Client: The target is a DUF1659 domain-containing protein from Bacillota: MAVILEKNYSRCQVTLENGIDNEGNPIFVSRTFGRIDPETTHQDLYDVMQALLELQELPVRVLRRLDDGELIVE

The starting nanobody, numbered sequentially, is: QVQLVESGGGLVQAGASLRLSCAASGSFDDDSLYVMGWYRQAPGKQRELVAAIFINWGVTNYADSVKGRFTISRDRAKNMVYLQMNSLKPEDTAVYYCNFLIFDGLDITNSWGQGTQVTVSS

The predicted pose of the binder on its target:
């Protein structure tokens, strides 16, 4: 009996700071990018995301990789 | 594949307004759109970014030379992107291109329209 992790597609969540509100609190906007091959290295993911993020001017506050899967018995 | 068709260009006098439209058709996952933008290229110059809208974040970027005069917008229901160009100057004369950048599973696809000519006379 072997238990394995059946990996889902990975996701990458990016949060930008988009100014401040009327009470002086930062405003955050987020987007999650999906359909990422779970075997993608952390370096490859980082490099591609940095290239995309260079196209916009707001500060990046969070760059988060999300990996998950289902434990199954073979 | 995404197909983009621009319209709304023409010859106008300085100080006038134009509204460019970009119609998108074909198959793409709306969740894969990263940025929609307008670029322009004047004779003898490199193509430059004019305006962009980053999907889901809702953030817009503008070239310094057009800030306060141009506005990019999207009508998701109609699959349209617009560029409202006010207070036009002769230096705005160029071919304007619509661009969709699609990012899906780390694959980047740029789609471009054929361009629409904008000519601003003094």
């Amino acid at each position: 009996m072997a238990v394995i992790l059946e990996k889902n597609y990975s996701r990458c969540q990016v949060t930008l700071e988009n100014g401040i509100d009327n009470e002086g609190n930062p405003i955050f906007v987020s987007r999650t990018f999906g359909r990422i091959d779970p075997e993608t290295t952390h370096q490859d993911l980082y490099d591609v995301m940095q290239a995309l993020l260079e196209l916009q001017e707001l500060p990046v506050r969070v760059l988060r990789r999300l990996d998950d899967g289902e434990l199954i018995v073979e | 594949q995404v197909q983009l068709v621009e319209s709304g260009g023409g010859l106008v006098q300085a100080g006038a307004s134009l509204r460019l439209s970009c119609a998108a058709s074909g198959s793409f996952d709306d969740d894969s759109l990263y940025v929609m933008g307008w670029y322009r290229q004047a004779p003898g110059k490199q193509r430059e970014l004019v305006a962009a809208i980053f999907i889901n974040w809702g953030v817009t970027n503008y070239a310094d030379s057009v800030k306060g005069r141009f506005t990019i917008s999207r009508d998701r229901a109609k699959n349209m992107v617009y560029l409202q160009m006010n207070s036009l100057k002769p230096e705005d004369t160029a071919v304007y291109y619509c661009n969709f950048l699609i990012f899906d599973g780390l694959d980047i696809t740029n789609s471009w329209g054929q361009g629409t000519q904008v000519t601003v006379s003094s």

Every structure and outcome here is a computed prediction, with nothing measured in a lab.

What does F54->K/I55->S do in the binder's CDR2?

Consultant: It is predicted to diminish binding sharply. F54 rests against target L55 and Q56, while I55 makes a backbone hydrogen bond to target R31. The variant has no reliable docked position. Lysine probably suits a leucine neighbor poorly, but either substitution could be responsible.

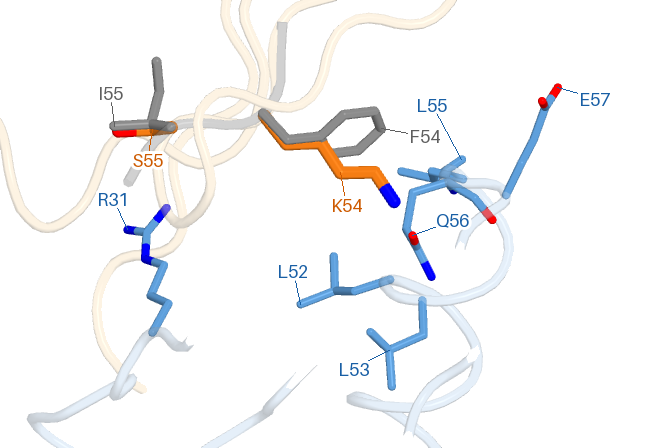
F54->K/I55->S overlaid on the earlier pose near target R31, L55 and Q56, with old side chains gray, new ones orange and target residues blue. These views use one predicted model apiece and draw its polar contacts as dashes; the text goes by what most predictions agree on, which may be fewer bonds.

Client: And F54->N/N56->F/W57->F/G105->L?

Consultant: The predicted effect is strongly negative, with no dependable complex. Besides F54, this changes N56, which leans on target R31, and W57, which covers target V14, L16, F33 and L53 and hydrogen-bonds to the V14 backbone. Leucine also adds bulk where G105 skims target G34 to I36. The causes cannot be separated.

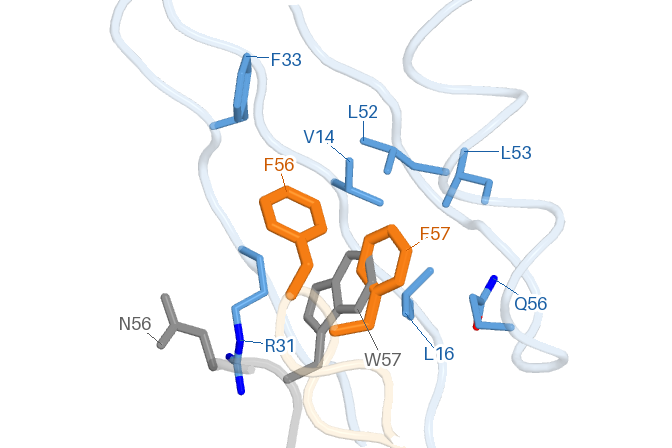
W57->F and N56->F beside target V14, L16, R31 and F33.

Client: What about D104->H alone, in CDR3?

Consultant: Predicted affinity decreases steeply, and the placement becomes uncertain. D104 forms a salt bridge with target R35. Histidine lacks the negative charge, so losing that pairing is a plausible cause.

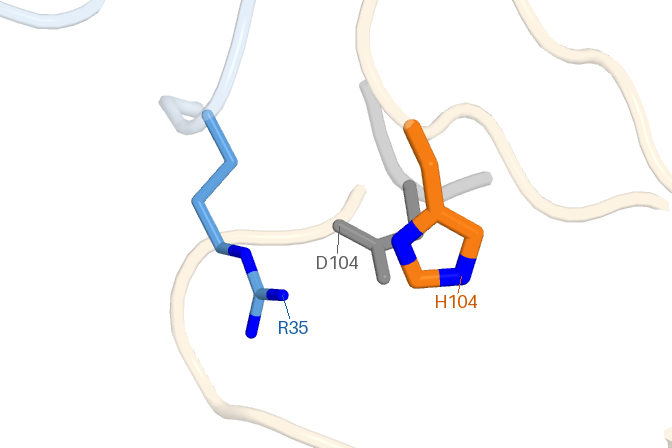
D104->H next to target R35.

Client: How does I55->Y/N61->R/F103->W/L106->G fare?

Consultant: It is predicted to boost binding and becomes the current lead. W103 keeps the phenylalanine's contacts with target F33, V48, M49 and L52 and adds I36 and L45, which binder L106 used to touch. The larger ring may take over that hydrophobic job. R61 extends from target E57 to L55 and Q56, while Y55 and G106 make no lasting contact.

The pose shifts too. Binder D31 and L33 give up their backbone bonds to target R31; D31 now bonds to the target's G34 backbone, and L33 meets target F33 and L52. No single substitution can take the credit.

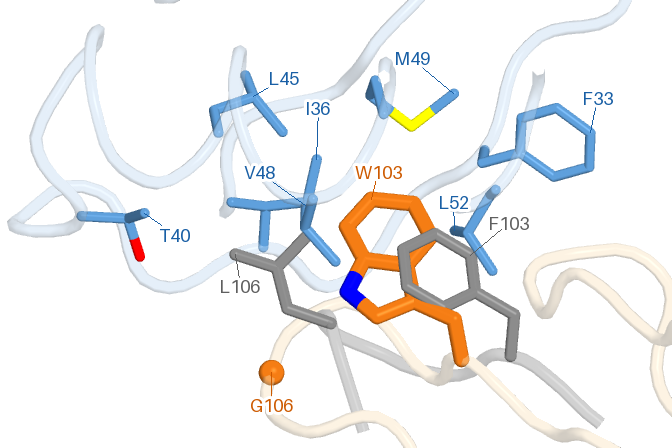
F103->W and L106->G among target F33, I36, L45, V48, M49 and L52.

Client: On that lead, what does F54->Y/W57->A do?

Consultant: It is expected to hurt badly, leaving no convincing pose. Alanine removes the ring that covers target V14, L16, R31, F33 and L53, and tyrosine adds a hydroxyl near target L55 and Q56. Either might be costly.

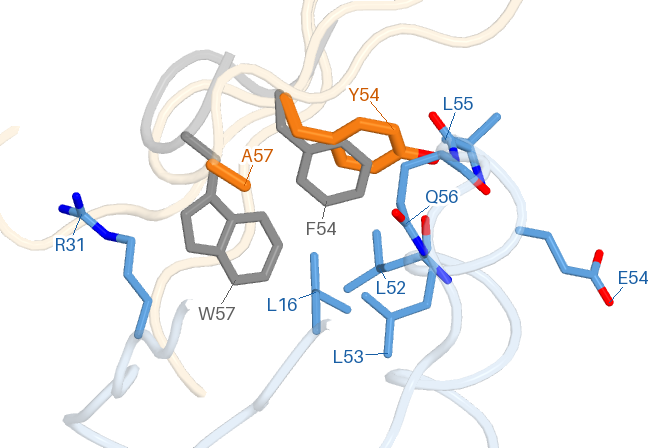
F54->Y/W57->A laid onto the earlier pose, near target L16, R31, L55 and Q56.

Client: And W57->F/W103->F?

Consultant: This variant is far less likely to bind, by the model, and has no settled position. Both rings shrink, one over the target's V14 and L16, the other against its helical residues L45 to L52. Reduced hydrophobic coverage may matter, though neither change is isolated here.

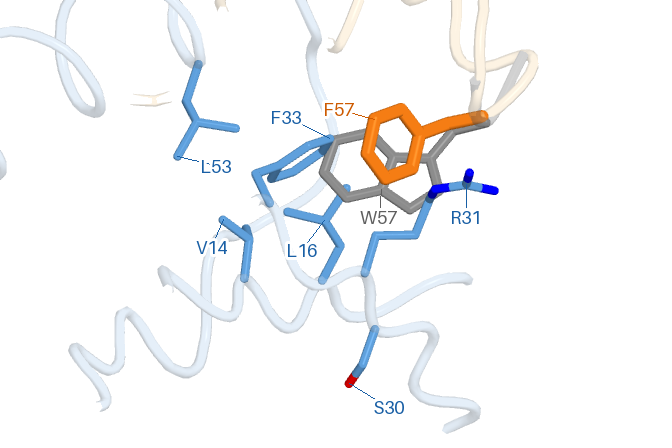
W57->F superimposed on the earlier pose, by target V14, L16, R31 and F33.

Client: What happens with D30->S/S32->A/T60->I/D104->E?

Consultant: Predicted affinity falls a long way, and docking is unreliable. Alanine cannot make S32's hydrogen bond to target R35, which is one candidate. T60 bonds to target E57 through backbone atoms that isoleucine retains, and D30 and D104 only graze the target in this lead, so the contacts explain little else.

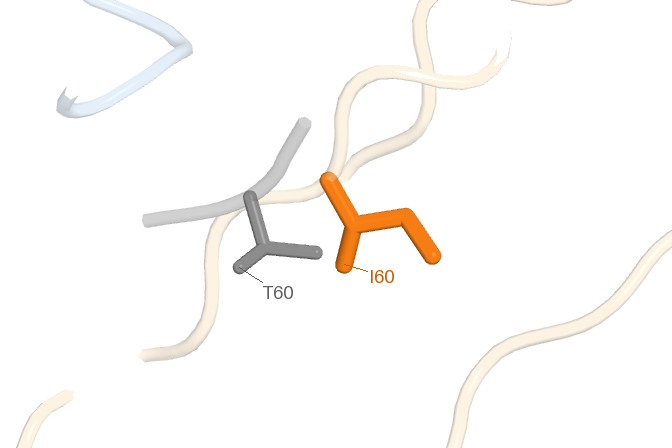
T60->I, with no target residue close enough to be drawn.

Client: What does W57->F do by itself?

Consultant: The predicted effect is heavily negative, with no trustworthy pose. Phenylalanine is aromatic but smaller, so this lead seems to need tryptophan's broader coverage of target V14, L16, R31, F33 and L53.

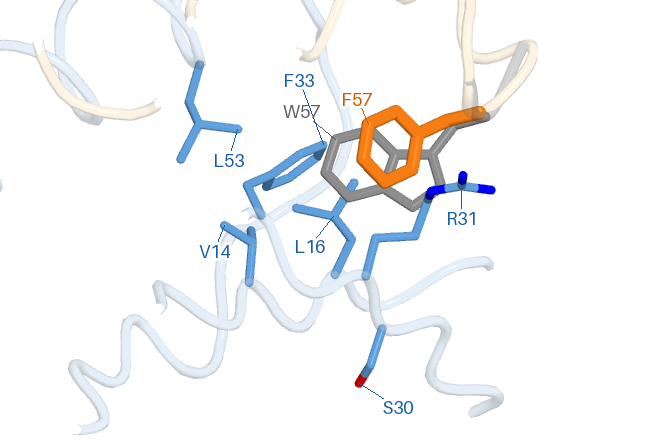
W57->F placed on the earlier pose, facing target V14, L16, F33 and L53.

Client: How about D30->E/L33->Y/F54->W/I108->N?

Consultant: It is predicted to diminish binding greatly, and no clear arrangement emerges. Binder L33 touches target F33 and L52, and F54 touches target L55 and Q56, so larger rings could crowd both spots. Asparagine also puts a polar group where I108 meets target V48 and L52. D30 has little contact to lose. Any of these could contribute.

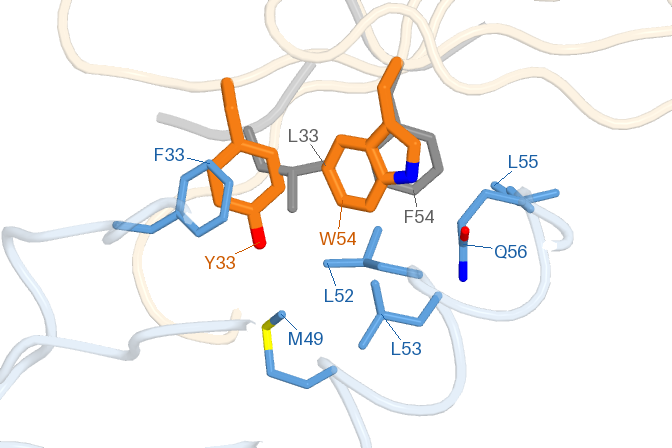
F54->W and L33->Y overlaid on the earlier pose, near target F33, L52, L55 and Q56.

Client: And V35->I, in CDR1?

Consultant: That is expected to help, and it is carried forward. Valine touches target L55, whereas isoleucine reaches both L52 and L55. Binder A52 also comes against target L55. The extra carbon probably fills space beside the two leucines.

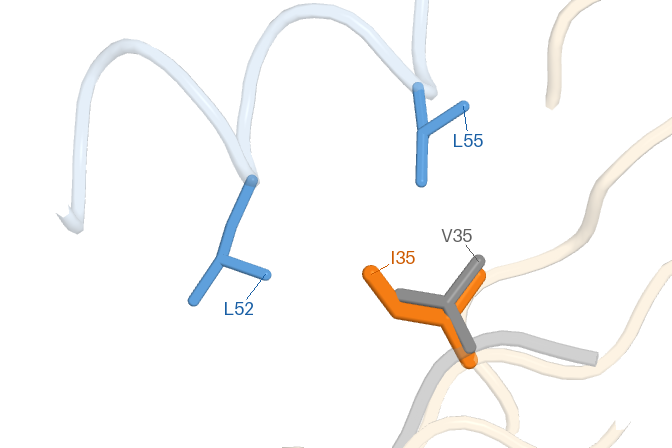
V35->I beside target L52 and L55.

Client: What about F54->N alone?

Consultant: Predicted affinity decreases drastically, without a credible pose. In the current lead, F54 lies against target L53, L55 and Q56. A small polar amide is presumably a poor replacement for a ring among leucines.

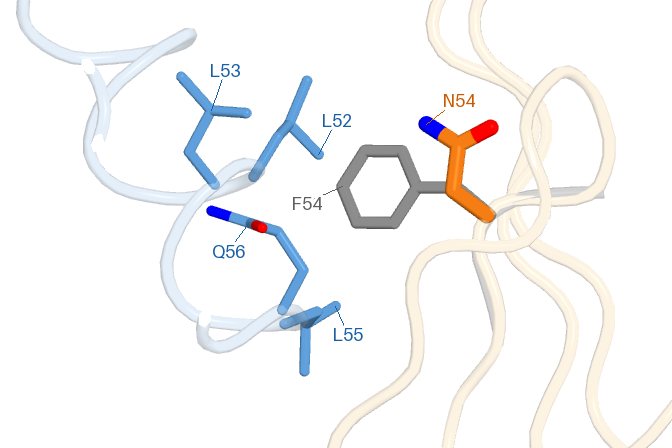
F54->N laid onto the earlier pose, by target L53, L55 and Q56.

Client: How does V59->S turn out?

Consultant: The predicted effect is positive, making this the current lead. Valine touches target L16 and Q56. Serine gives up L16 but hydrogen-bonds to Q56 and touches L58. That polar pairing seems to outweigh the costs: binder A52 leaves target L55, and binder R76 now sits near the similarly charged target R31.

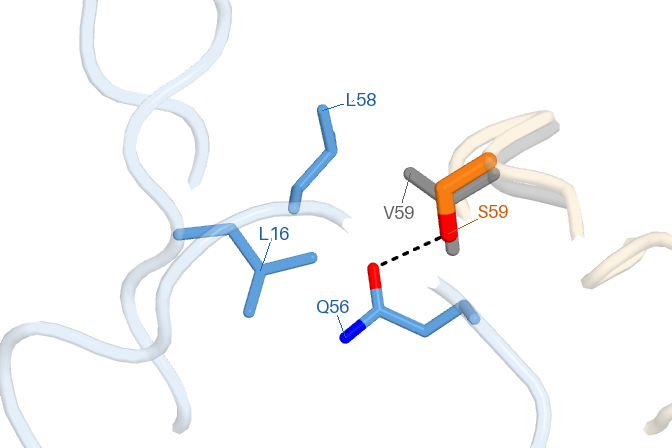
V59->S with target L16, Q56 and L58.

Client: And F54->M?

Consultant: By the model, it is much less likely to bind, and its placement is unresolved. Methionine is hydrophobic but flexible, which suggests that target L53, L55 and Q56 favor the flat, rigid ring as well as its nonpolar character.

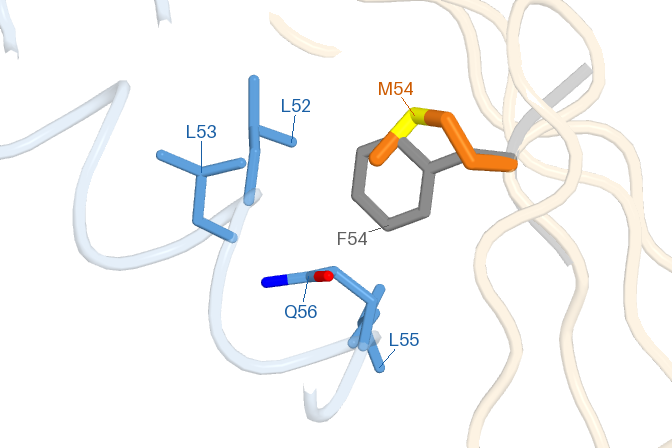
F54->M superimposed on the earlier pose, near target L53, L55 and Q56.

Client: What does D30->S/D31->W do?

Consultant: It is expected to hurt, though the binder still docks. W31 keeps the backbone bond to target G34 and still touches target R35, but cannot form aspartate's salt bridge with it. Binder D29 and S32 also lose their polar links to R35, and position 30 loses its faint touch on target T32. Removing two acids near that arginine probably outweighs relief of the repulsion between binder R76 and target R31.

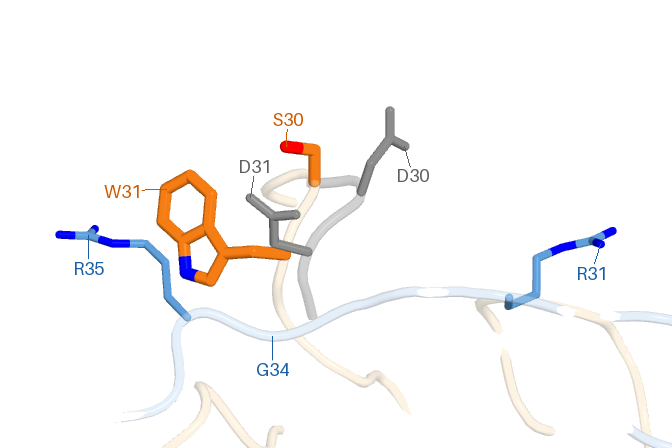
D31->W and D30->S near target R31, G34 and R35.

Client: What about F54->Y on its own?

Consultant: It is predicted to diminish binding severely, with no firm pose. Only a hydroxyl is added, so the site at target L53, L55 and Q56 may lack either room or a polar partner for it.

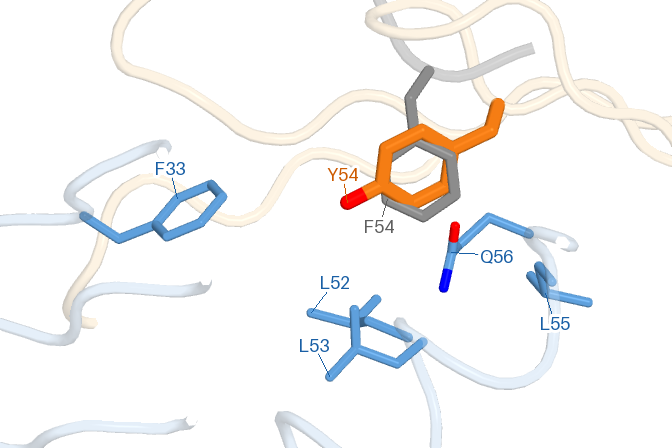
F54->Y beside target L53, L55 and Q56.

Client: And D31->E/W57->F?

Consultant: Predicted affinity increases, and this becomes the current lead. E31 preserves the backbone bond to target G34 and the salt bridge to target R35. F57 keeps target V14, L16, R31 and F33, loses L53 and gains V29 and S30.

W57->F alone was strongly unfavorable in an earlier lead, so its effect evidently depends on context. E31, or the I35 and S59 acquired since, may let the smaller ring sit differently, but the contacts do not say which.

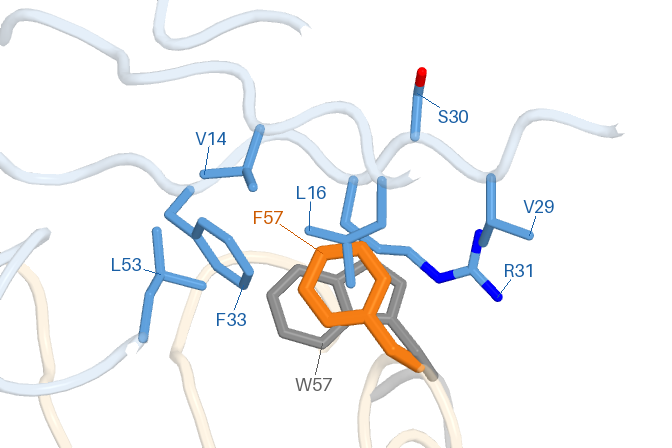
W57->F against target V14, L16, V29, S30, R31 and F33.

Client: How does E31->D/G105->L fare?

Consultant: The predicted effect is sharply negative, and the complex is no longer well defined. Leucine may crowd target G34, R35 and I36, which glycine only brushes. Alternatively, F57 may depend on the longer acid at binder position 31, beside target R35. Neither idea is tested alone.

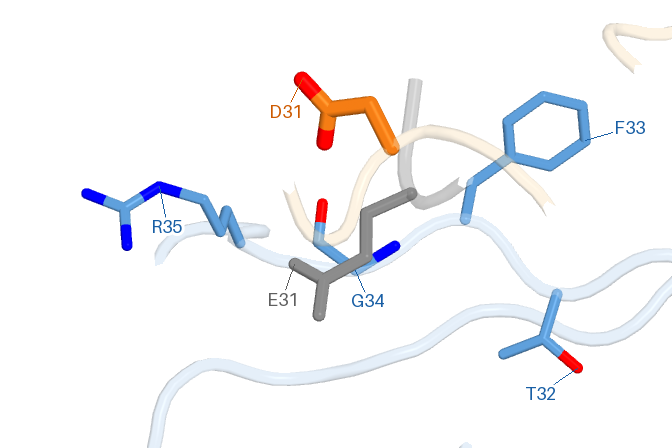
E31->D near target F33, G34 and R35.

Client: And F54->M/D104->N?

Consultant: It is expected to hurt greatly, again without a reliable pose. Methionine removes the ring from target L53, L55 and Q56, a change already damaging by itself. Asparagine removes a charge at the fringe of target R35, but its share is unknown.

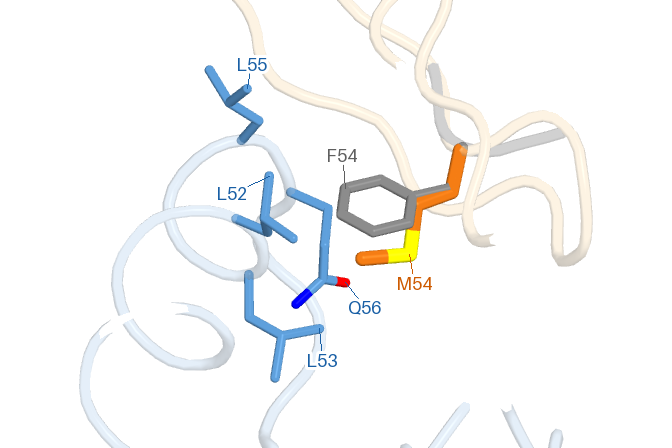
F54->M overlaid on the earlier pose, beside target L53, L55 and Q56.

Client: Which design is best overall?

Consultant: The lead carrying D31->E/V35->I/I55->Y/W57->F/V59->S/N61->R/F103->W/L106->G. Its modelled interface is confident, and it is predicted to bind far better than the start: QVQLVESGGGLVQAGASLRLSCAASGSFDDESLYIMGWYRQAPGKQRELVAAIFYNFGSTRYADSVKGRFTISRDRAKNMVYLQMNSLKPEDTAVYYCNFLIWDGGDITNSWGQGTQVTVSS

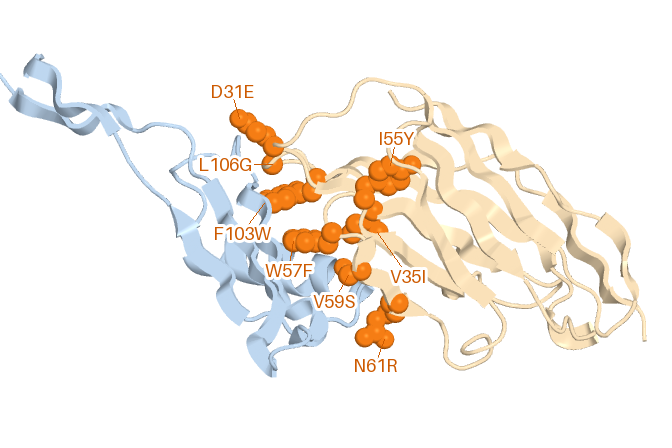
The whole final complex, with the target pale blue, the binder pale orange and side chains that differ from the start as orange spheres.

Client: What does this target want from a binder?

Consultant: The predictions favor a hydrophobic center with polar edges. Binder W103 covers target F33, I36 and the helical patch from L45 to L52, while binder L33, I35 and L101 gather around target L52. Binder position 54 favors phenylalanine against target L53, L55 and Q56. Position 57 favors an aromatic ring over the target's strand residues, either tryptophan or, in the final setting, phenylalanine.

At one edge, the binder's acids D29 and E31 pair with target R35. At the other, binder S59 hydrogen-bonds to target Q56, while binder R61 and K67 form salt bridges with target E57, supported by backbone bonds from binder T60 and Y62.

The predictions argue against replacing F54, even with tyrosine or methionine, and against removing acids near target R35. Leucine at binder position 105 is suspect, though it appears only in combinations. Even a conservative swap needs judging in the design that will carry it.